# A helical minibinder against a PilZ domain

The target is a PilZ domain-containing protein from Reinekea, and the sequence used here may represent a single domain of it. The binding site combines largely nonpolar side chains on its strands with neighboring loops that offer glycine, proline and hydrogen-bonding groups.

Target sequence: MDDDQRQHPRTPIKMIVQMTLDQGQGLRVETRDISNGGIGIHRPTTPVTDWCVGMKVQAKIVGLPIEGPELTLSVVNISAARIGLKIL

The starting minibinder has 83 residues: NPYELYFQRYMASLKERLESFPPDVREEIARRIEDILEEFVEDVRAIENAENYERRFFLPFLRFIGKVESLIERVARRHRRRQ

Predicted starting complex, target first:
């Protein structure tokens, strides 16, 4: 229906992301998948914060040979294992 | 265009990284990167006239990087097992 034009499939991709939460907390997470519509991360196991839909976070991909761009993301779905993020 | 600058820097860095591999491995990676690059070009072409192109560029760009990094990791792991 919505974005099943094959260009929005989720691609399983593992990248390390340095995130800064709204309160200034820093955490490092792994991506689970990336699509043209958003980023899925593995839900962190550390008790950092209560995730909620609409929460804004800053993110930078790390571990690359160059400094990655800083992104502003918004939480759009939450499950036991995955947090879905949309680029703003 | 700052994200195009990121792309250019990434590609330059990637070329340098590939020189550390044996020639046959380097060639295999390069061939597969060409396919990934074609997909990326198509993704960018689909949004090139979009109102918010600057922000929309980042996700195809991250997908491109992710696919390339995954490919390199897989190839590097394969060659370690053959030593």
């Amino acid at each position: 229906m919505d974005d099943d034009q094959r260009q929005h499939p989720r691609t399983p991709i593992k990248m390390i992301v340095q995130m800064t939460l709204d309160q200034g907390q820093g955490l490092r997470v792994e991506t689970r998948d990336i699509s043209n519509g958003g980023i899925g991360i593995h839900r962190p196991t550390t008790p950092v914060t209560d995730w909620c839909v609409g929460m804004k976070v800053q993110a930078k991909i790390v571990g690359l040979p160059i400094e990655g761009p800083e992104l502003t993301l918004s939480v759009v779905n939450i499950s036991a294992a995955r947090i879905g993020l949309k680029i703003l | 265009n700052p994200y195009e600058l990121y792309f250019q820097r990434y590609m330059a860095s990637l070329k340098e990284r590939l020189e550390s591999f044996p020639p046959d491995v380097r060639e295999e990676i390069a061939r597969r990167i060409e396919d990934i690059l074609e997909e990326f070009v198509e993704d960018v072409r689909a949004i090139e006239n979009a109102e918010n192109y600057e922000r929309r560029f980042f996700l195809p760009f991250l997908r491109f990087i992710g696919k390339v990094e995954s490919l390199i990791e897989r190839v590097a792991r394969r060659h370690r097992r053959r030593q």

Binder helix 3 lies across target Ile34, Ile39, Ile61 and Ile87. Helix 1 rests on the target loop from Pro65 to Pro69, and helix 2 reaches target Asn36. All structures here are computed, so every effect on binding is a prediction rather than a measurement. Each design is compared with its parent, the best design up to that point.

## 1. p.Leu59Glu

With p.Leu59Glu in helix 3, the binder is predicted to bind worse. The parent's leucine fits against target Asn36, Gly37, Gly38, Ile39 and Ile87. The mutant cannot be placed reliably, but the cost of burying a carboxylate beside isoleucines is a plausible explanation.

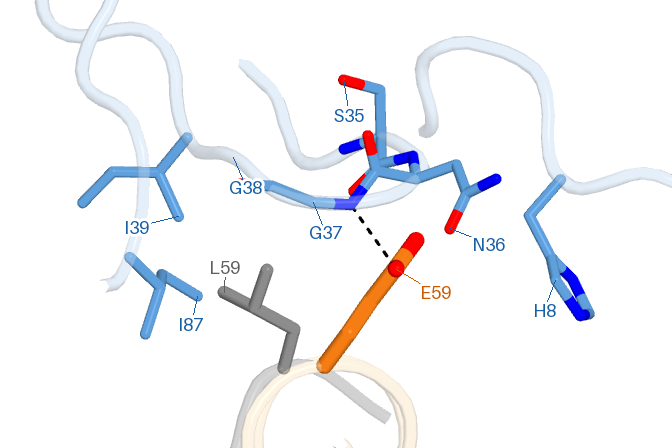
The p.Leu59Glu site, with the old side chain in gray, the new one in orange and target residues including Asn36, Ile39 and Ile87 in blue. Throughout, dashed lines are the polar contacts of just the one model drawn; the text goes by what most predictions agree on, which may be fewer bonds.

## 2. p.Tyr6Arg

The helix 1 mutation p.Tyr6Arg leaves predicted binding about the same. Tyrosine lies on target Gly68 and Pro69, whereas arginine leans on target Ile66. Binder Tyr3 takes up contact with Pro69, which may compensate. Tyr6 is retained.

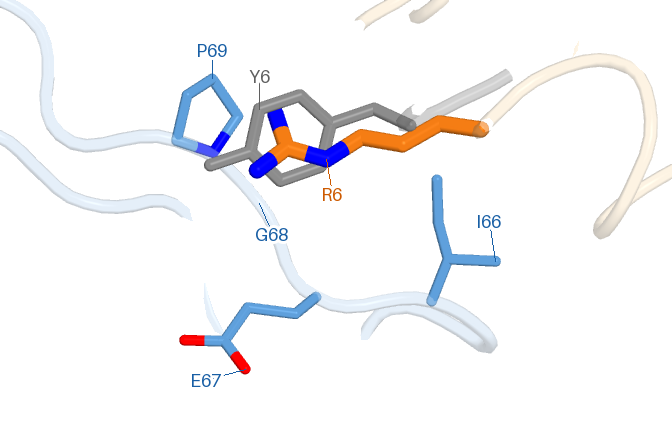
Mutation p.Tyr6Arg beside the target loop from Ile66 to Pro69.

## 3. p.Leu62Met

The design carrying p.Leu62Met is less likely to bind, by the model. Leu62, on helix 3, sits against target Ile34 and Ile61, and no dependable arrangement emerges with methionine. Both residues are nonpolar, which suggests that leucine's branched shape matters.

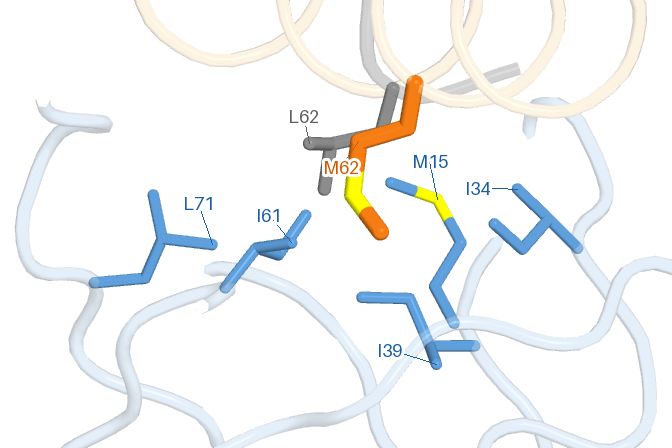
Mutation p.Leu62Met among target Met15, Ile34 and Ile61.

## 4. p.Leu62Asn

At the same position, p.Leu62Asn is computed to be strongly unfavorable. The mutant's geometry is uncertain. A short amide in place of leucine would probably shed water without finding hydrogen-bond partners on the side chains of target Ile34 and Ile61.

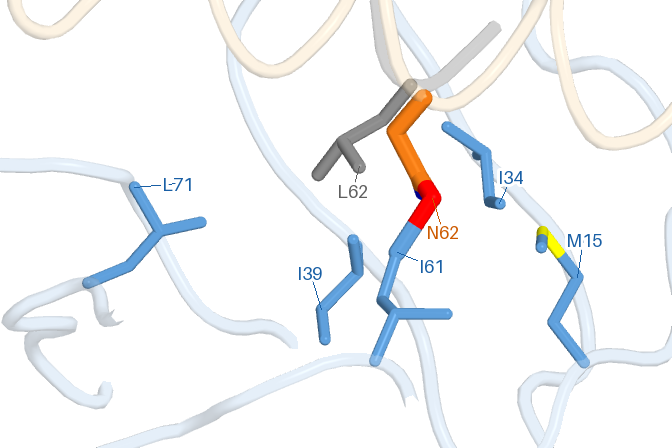
Target Ile34, Ile39 and Ile61 around p.Leu62Asn.

## 5. p.Arg63Tyr

With p.Arg63Tyr, the binder is predicted to bind more weakly. This helix 3 arginine forms hydrogen bonds to target Thr11 and Asn36 while lying along Ile34 and Ser35. A rigid ring may be unable to follow that path, though the mutant complex is too uncertain to confirm this.

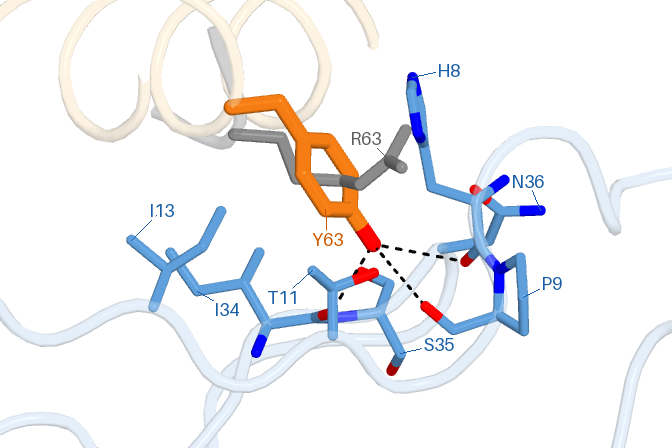
Mutation p.Arg63Tyr near target Thr11, Ile34 and Asn36.

## 6. p.Leu59Ala

The p.Leu59Ala design is about as likely to bind as the parent, by the model. Of leucine's partners, alanine keeps only target Asn36, while binder Leu62 shifts from target Ile61 to Ile39. That adjustment may help make a small nonpolar residue tolerable. The parent keeps leucine.

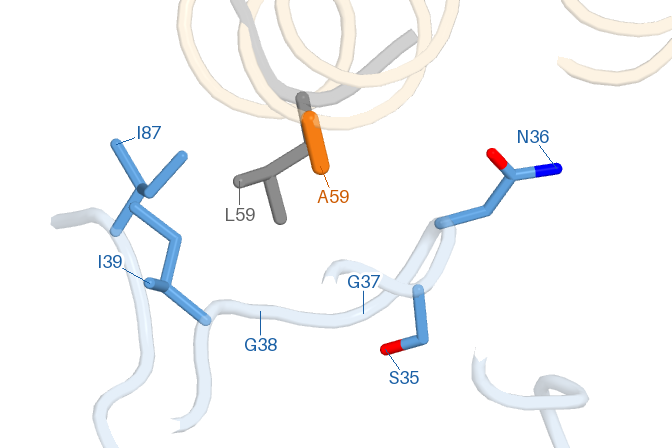
Mutation p.Leu59Ala facing target Asn36, Ile39 and Ile87.

## 7. p.Arg63Ser

Mutation p.Arg63Ser is computed to be unfavorable. No trustworthy placement results, but serine is presumably too short to replace either arginine's hydrogen bonds to target Thr11 and Asn36 or its contact with Ile34.

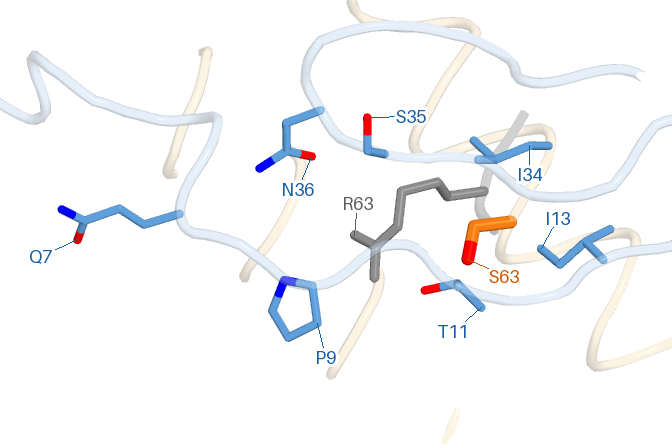
Target Thr11, Ile34 and Asn36 around p.Arg63Ser.

## 8. p.Phe58Ser

On helix 3, p.Phe58Ser is computed to be roughly neutral. Phenylalanine covers target Pro69, Leu71 and Ile87, while serine only grazes the last two. Contacts with target Ile61 and Met15 also lapse, so the contacts do not explain the tolerance. Phe58 stays.

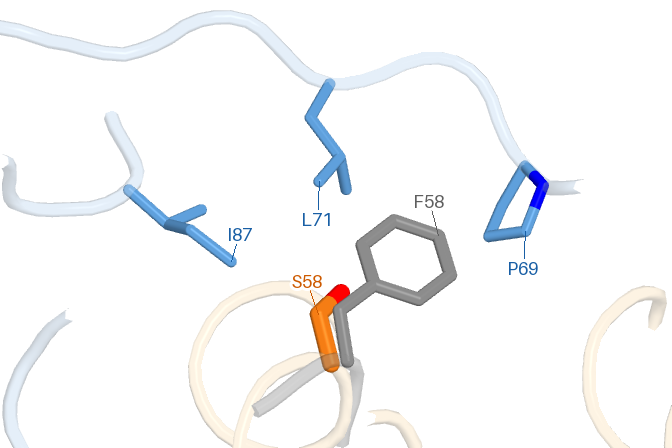
Mutation p.Phe58Ser opposite target Pro69, Leu71 and Ile87.

## 9. p.Arg63Ile

With p.Arg63Ile, the binder is predicted to bind more tightly. Isoleucine gives up arginine's hydrogen bonds but keeps target Ile34 and Ser35 and adds Ile13. Target Asn36 now bonds to the backbone of binder Asp43 instead of its side chain, and its own backbone bonds to binder Arg56.

Given the tyrosine and serine results, a compact aliphatic group seems to suit these target isoleucines. This design becomes the parent.

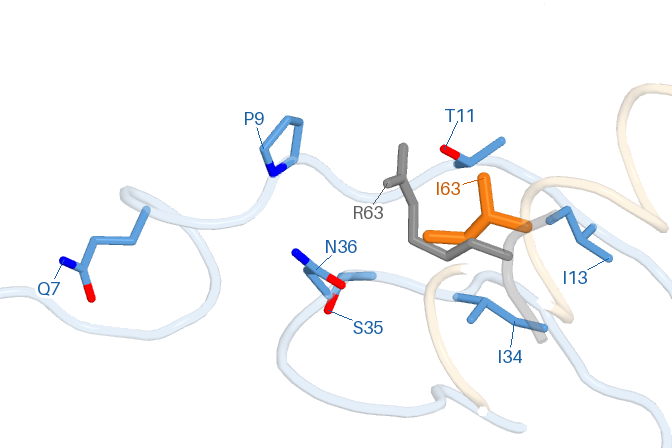
Mutation p.Arg63Ile beside target Ile13, Ile34 and Ser35.

## 10. p.Phe58Leu

The p.Phe58Leu design is predicted to bind worse. Leucine keeps target Leu71 but trades Pro69 for Ile87. Despite new contacts with target Leu64 and Glu67, the hydrogen bonds from binder Asp43 and Arg56 to target Asn36 disappear. Since serine is tolerated in the earlier parent, this wider rearrangement may matter more than the missing ring.

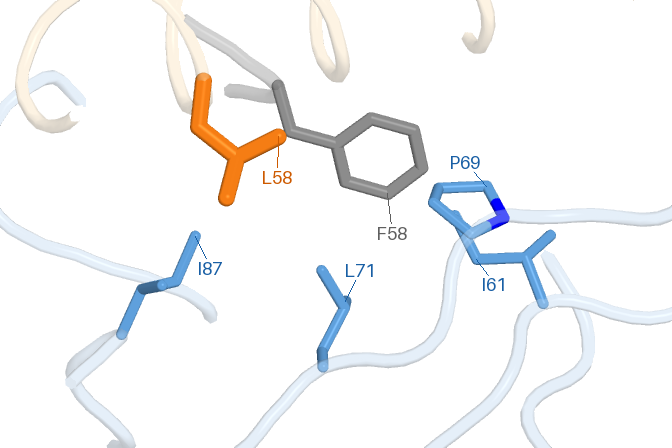
Target Pro69, Leu71 and Ile87 around p.Phe58Leu.

## 11. p.Leu59Gln

Introducing p.Leu59Gln makes the binder much less likely to bind, by the model. Leucine's fit against target Ile39 and Ile87 gives way to a poorly defined complex. Glutamine is uncharged, so polarity alone appears enough to cause trouble here.

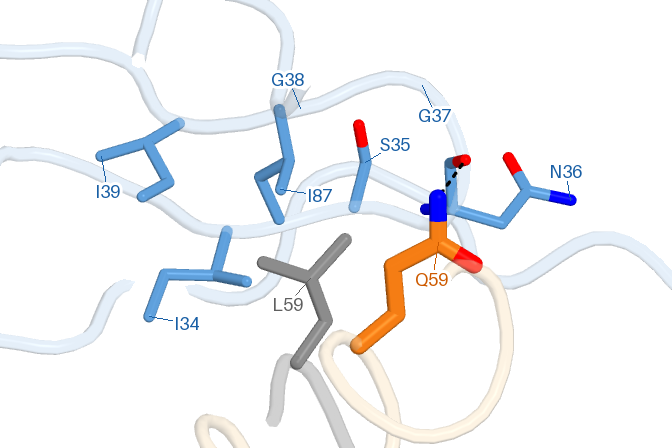
Mutation p.Leu59Gln near target Gly37, Ile39 and Ile87.

## 12. p.Leu59Trp

Mutation p.Leu59Trp is computed to be highly unfavorable. Tryptophan touches target Ser35 and Asn36 but loses Gly37, Gly38, Ile39 and Ile87, and binder Asp43 and Arg56 lose their hydrogen bonds to Asn36. The indole is probably too large for the space leucine fills.

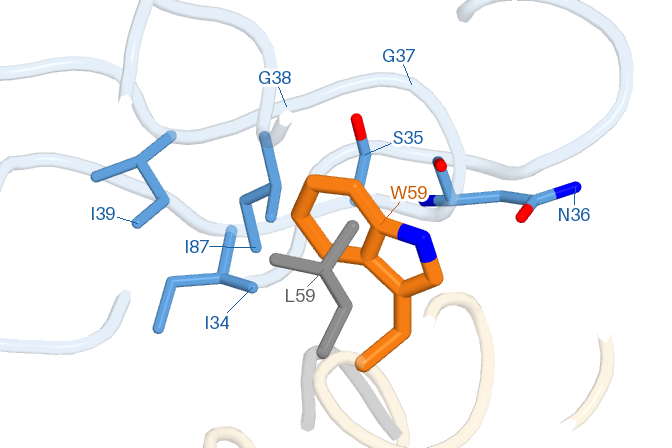
Mutation p.Leu59Trp with target Ser35, Asn36 and Ile39.

## 13. p.Tyr3Phe

Near the start of helix 1, p.Tyr3Phe has little effect on predicted binding. Tyrosine rests on target Pro69, whereas phenylalanine finds no lasting partner. That contact seems to contribute little in this parent, which remains unchanged.

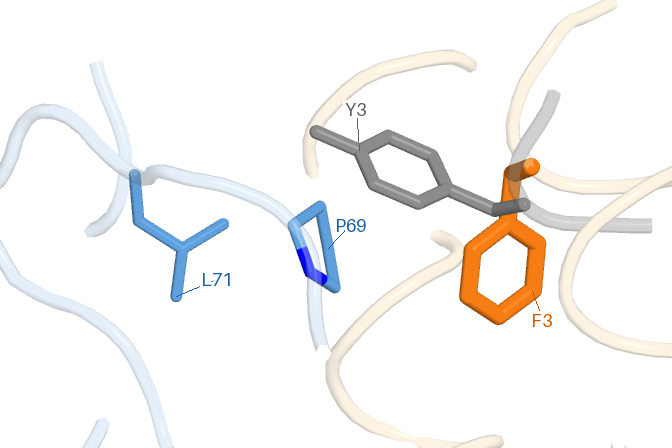
Target Pro69 and Leu71 beside p.Tyr3Phe.

## 14. p.Gly66Ile

The p.Gly66Ile design is predicted to bind about as well as the parent. This helix 3 glycine scarcely reaches target Ile13 and Met15, and isoleucine engages both. However, binder Ile65 leaves Met15 and binder Lys67 leaves target Thr11, so gains and losses may cancel. The mutation is not kept.

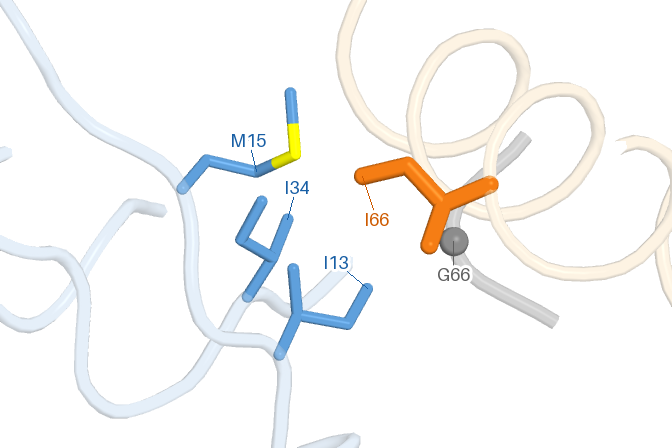
Mutation p.Gly66Ile facing target Ile13, Met15 and Ile34.

## 15. p.Glu69Ile

Farther along helix 3, p.Glu69Ile is computed to be about neutral. Glutamate only brushes target Pro65, and isoleucine makes no persistent contact, as might be expected at the rim of an interface. Glu69 stays.

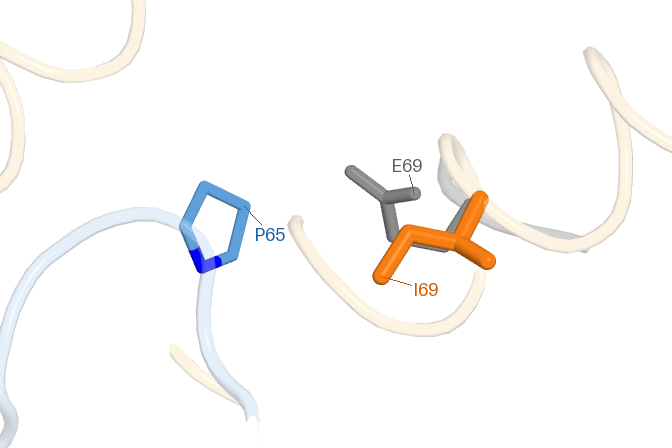
Mutation p.Glu69Ile near target Pro65.

## 16. p.Asp43Asn

With p.Asp43Asn in helix 2, the binder is more likely to bind, by the model. Both residues touch target Asn36 and bond to it through their backbone. Elsewhere, binder Tyr3, Ile47 and Ile63 gain target Leu71, Asn36 and Thr11, respectively, while binder Arg9 and Lys67 lose contacts.

Removing a charge beside Asn36 may ease burial, although the local contacts do not establish a cause. The mutation joins Ile63 in the parent.

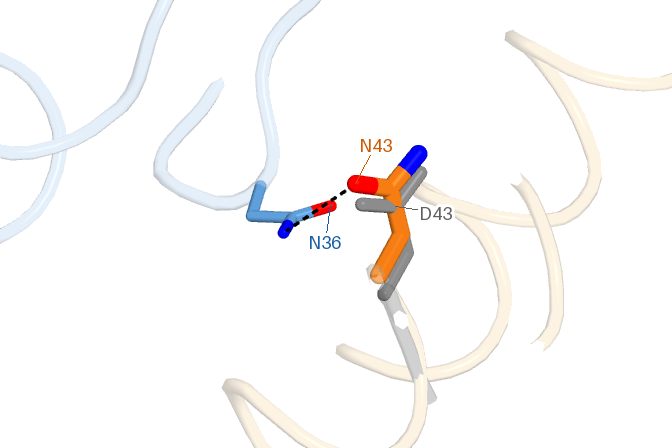
Mutation p.Asp43Asn next to target Asn36.

## 17. p.Gly66Tyr

The design with p.Gly66Tyr is predicted to bind better. Tyrosine lies on target Ile13 and Met15, which glycine hardly meets. Binder Asn52 gains a hydrogen bond to the backbone of target Ile87, and binder Leu62 reaches target Leu64, while binder Ile65 loses Met15 and Leu64.

Isoleucine at this position touches the same partners without benefit in an earlier parent, so a broad ring may cover them more effectively. Tyr66 is carried forward.

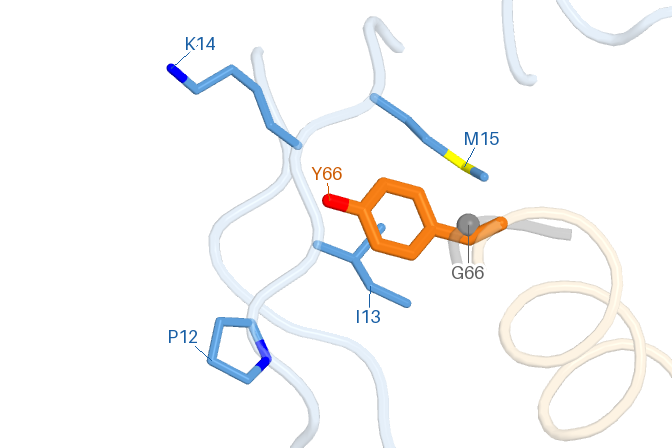
Mutation p.Gly66Tyr over target Pro12, Ile13, Lys14 and Met15.

## 18. p.Leu59Ser

With p.Leu59Ser, the binder is predicted to bind far more weakly. Serine forms a hydrogen bond to the backbone of target Ser35 but abandons leucine's packing. Binder Arg56 loses its salt bridge to target Asp4, and binder Tyr6 loses its hydrogen bond to the backbone of target Ile66. Because alanine is tolerated in the starting design, polarity is a likelier cause than small size.

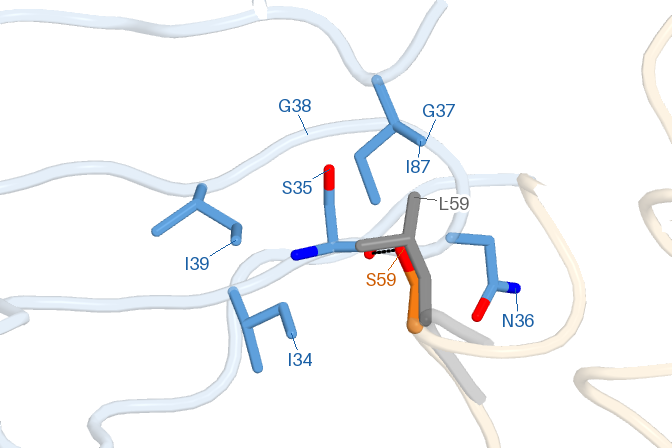
Target Ser35, Ile39 and Ile87 around p.Leu59Ser.

## The final design and what the target favors

Design 17 is the best overall. It combines p.Asp43Asn, p.Arg63Ile and p.Gly66Tyr and is predicted to bind far better than the starting design.

Final sequence: NPYELYFQRYMASLKERLESFPPDVREEIARRIEDILEEFVENVRAIENAENYERRFFLPFLIFIYKVESLIERVARRHRRRQ

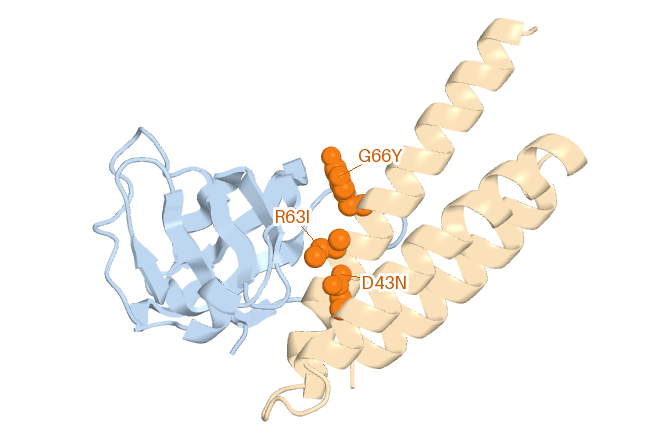
The final complex, with the target in pale blue, the binder in pale orange and side chains that differ from the start as orange spheres.

The predictions favor a nonpolar, closely fitted face on binder helix 3. Leu59 meets the target from Asn36 to Ile39 and at Ile87, and Leu62 sits on target Met15, Ile34, Ile61 and Leu64. Position 63 does best with isoleucine against target Ile13 and Ile34, and position 66 with tyrosine over target Ile13 and Met15. Binder Phe58 covers target Pro69 and Leu71, though the evidence that it needs a ring is mixed.

Around this core, the predictions prefer neutral asparagine to aspartate at binder position 43, beside target Asn36. Binder Asn52, Arg55 and Arg56 supply modeled hydrogen bonds to the target backbone, but their importance is untested. The mutations tried at binder positions 3, 6 and 69 make little computed difference.

The predictions argue against polar, charged or very bulky residues at binder position 59, methionine or asparagine at 62, tyrosine or serine at 63, and leucine at 58. On this surface, a core side chain appears to need a matching shape as well as nonpolar character.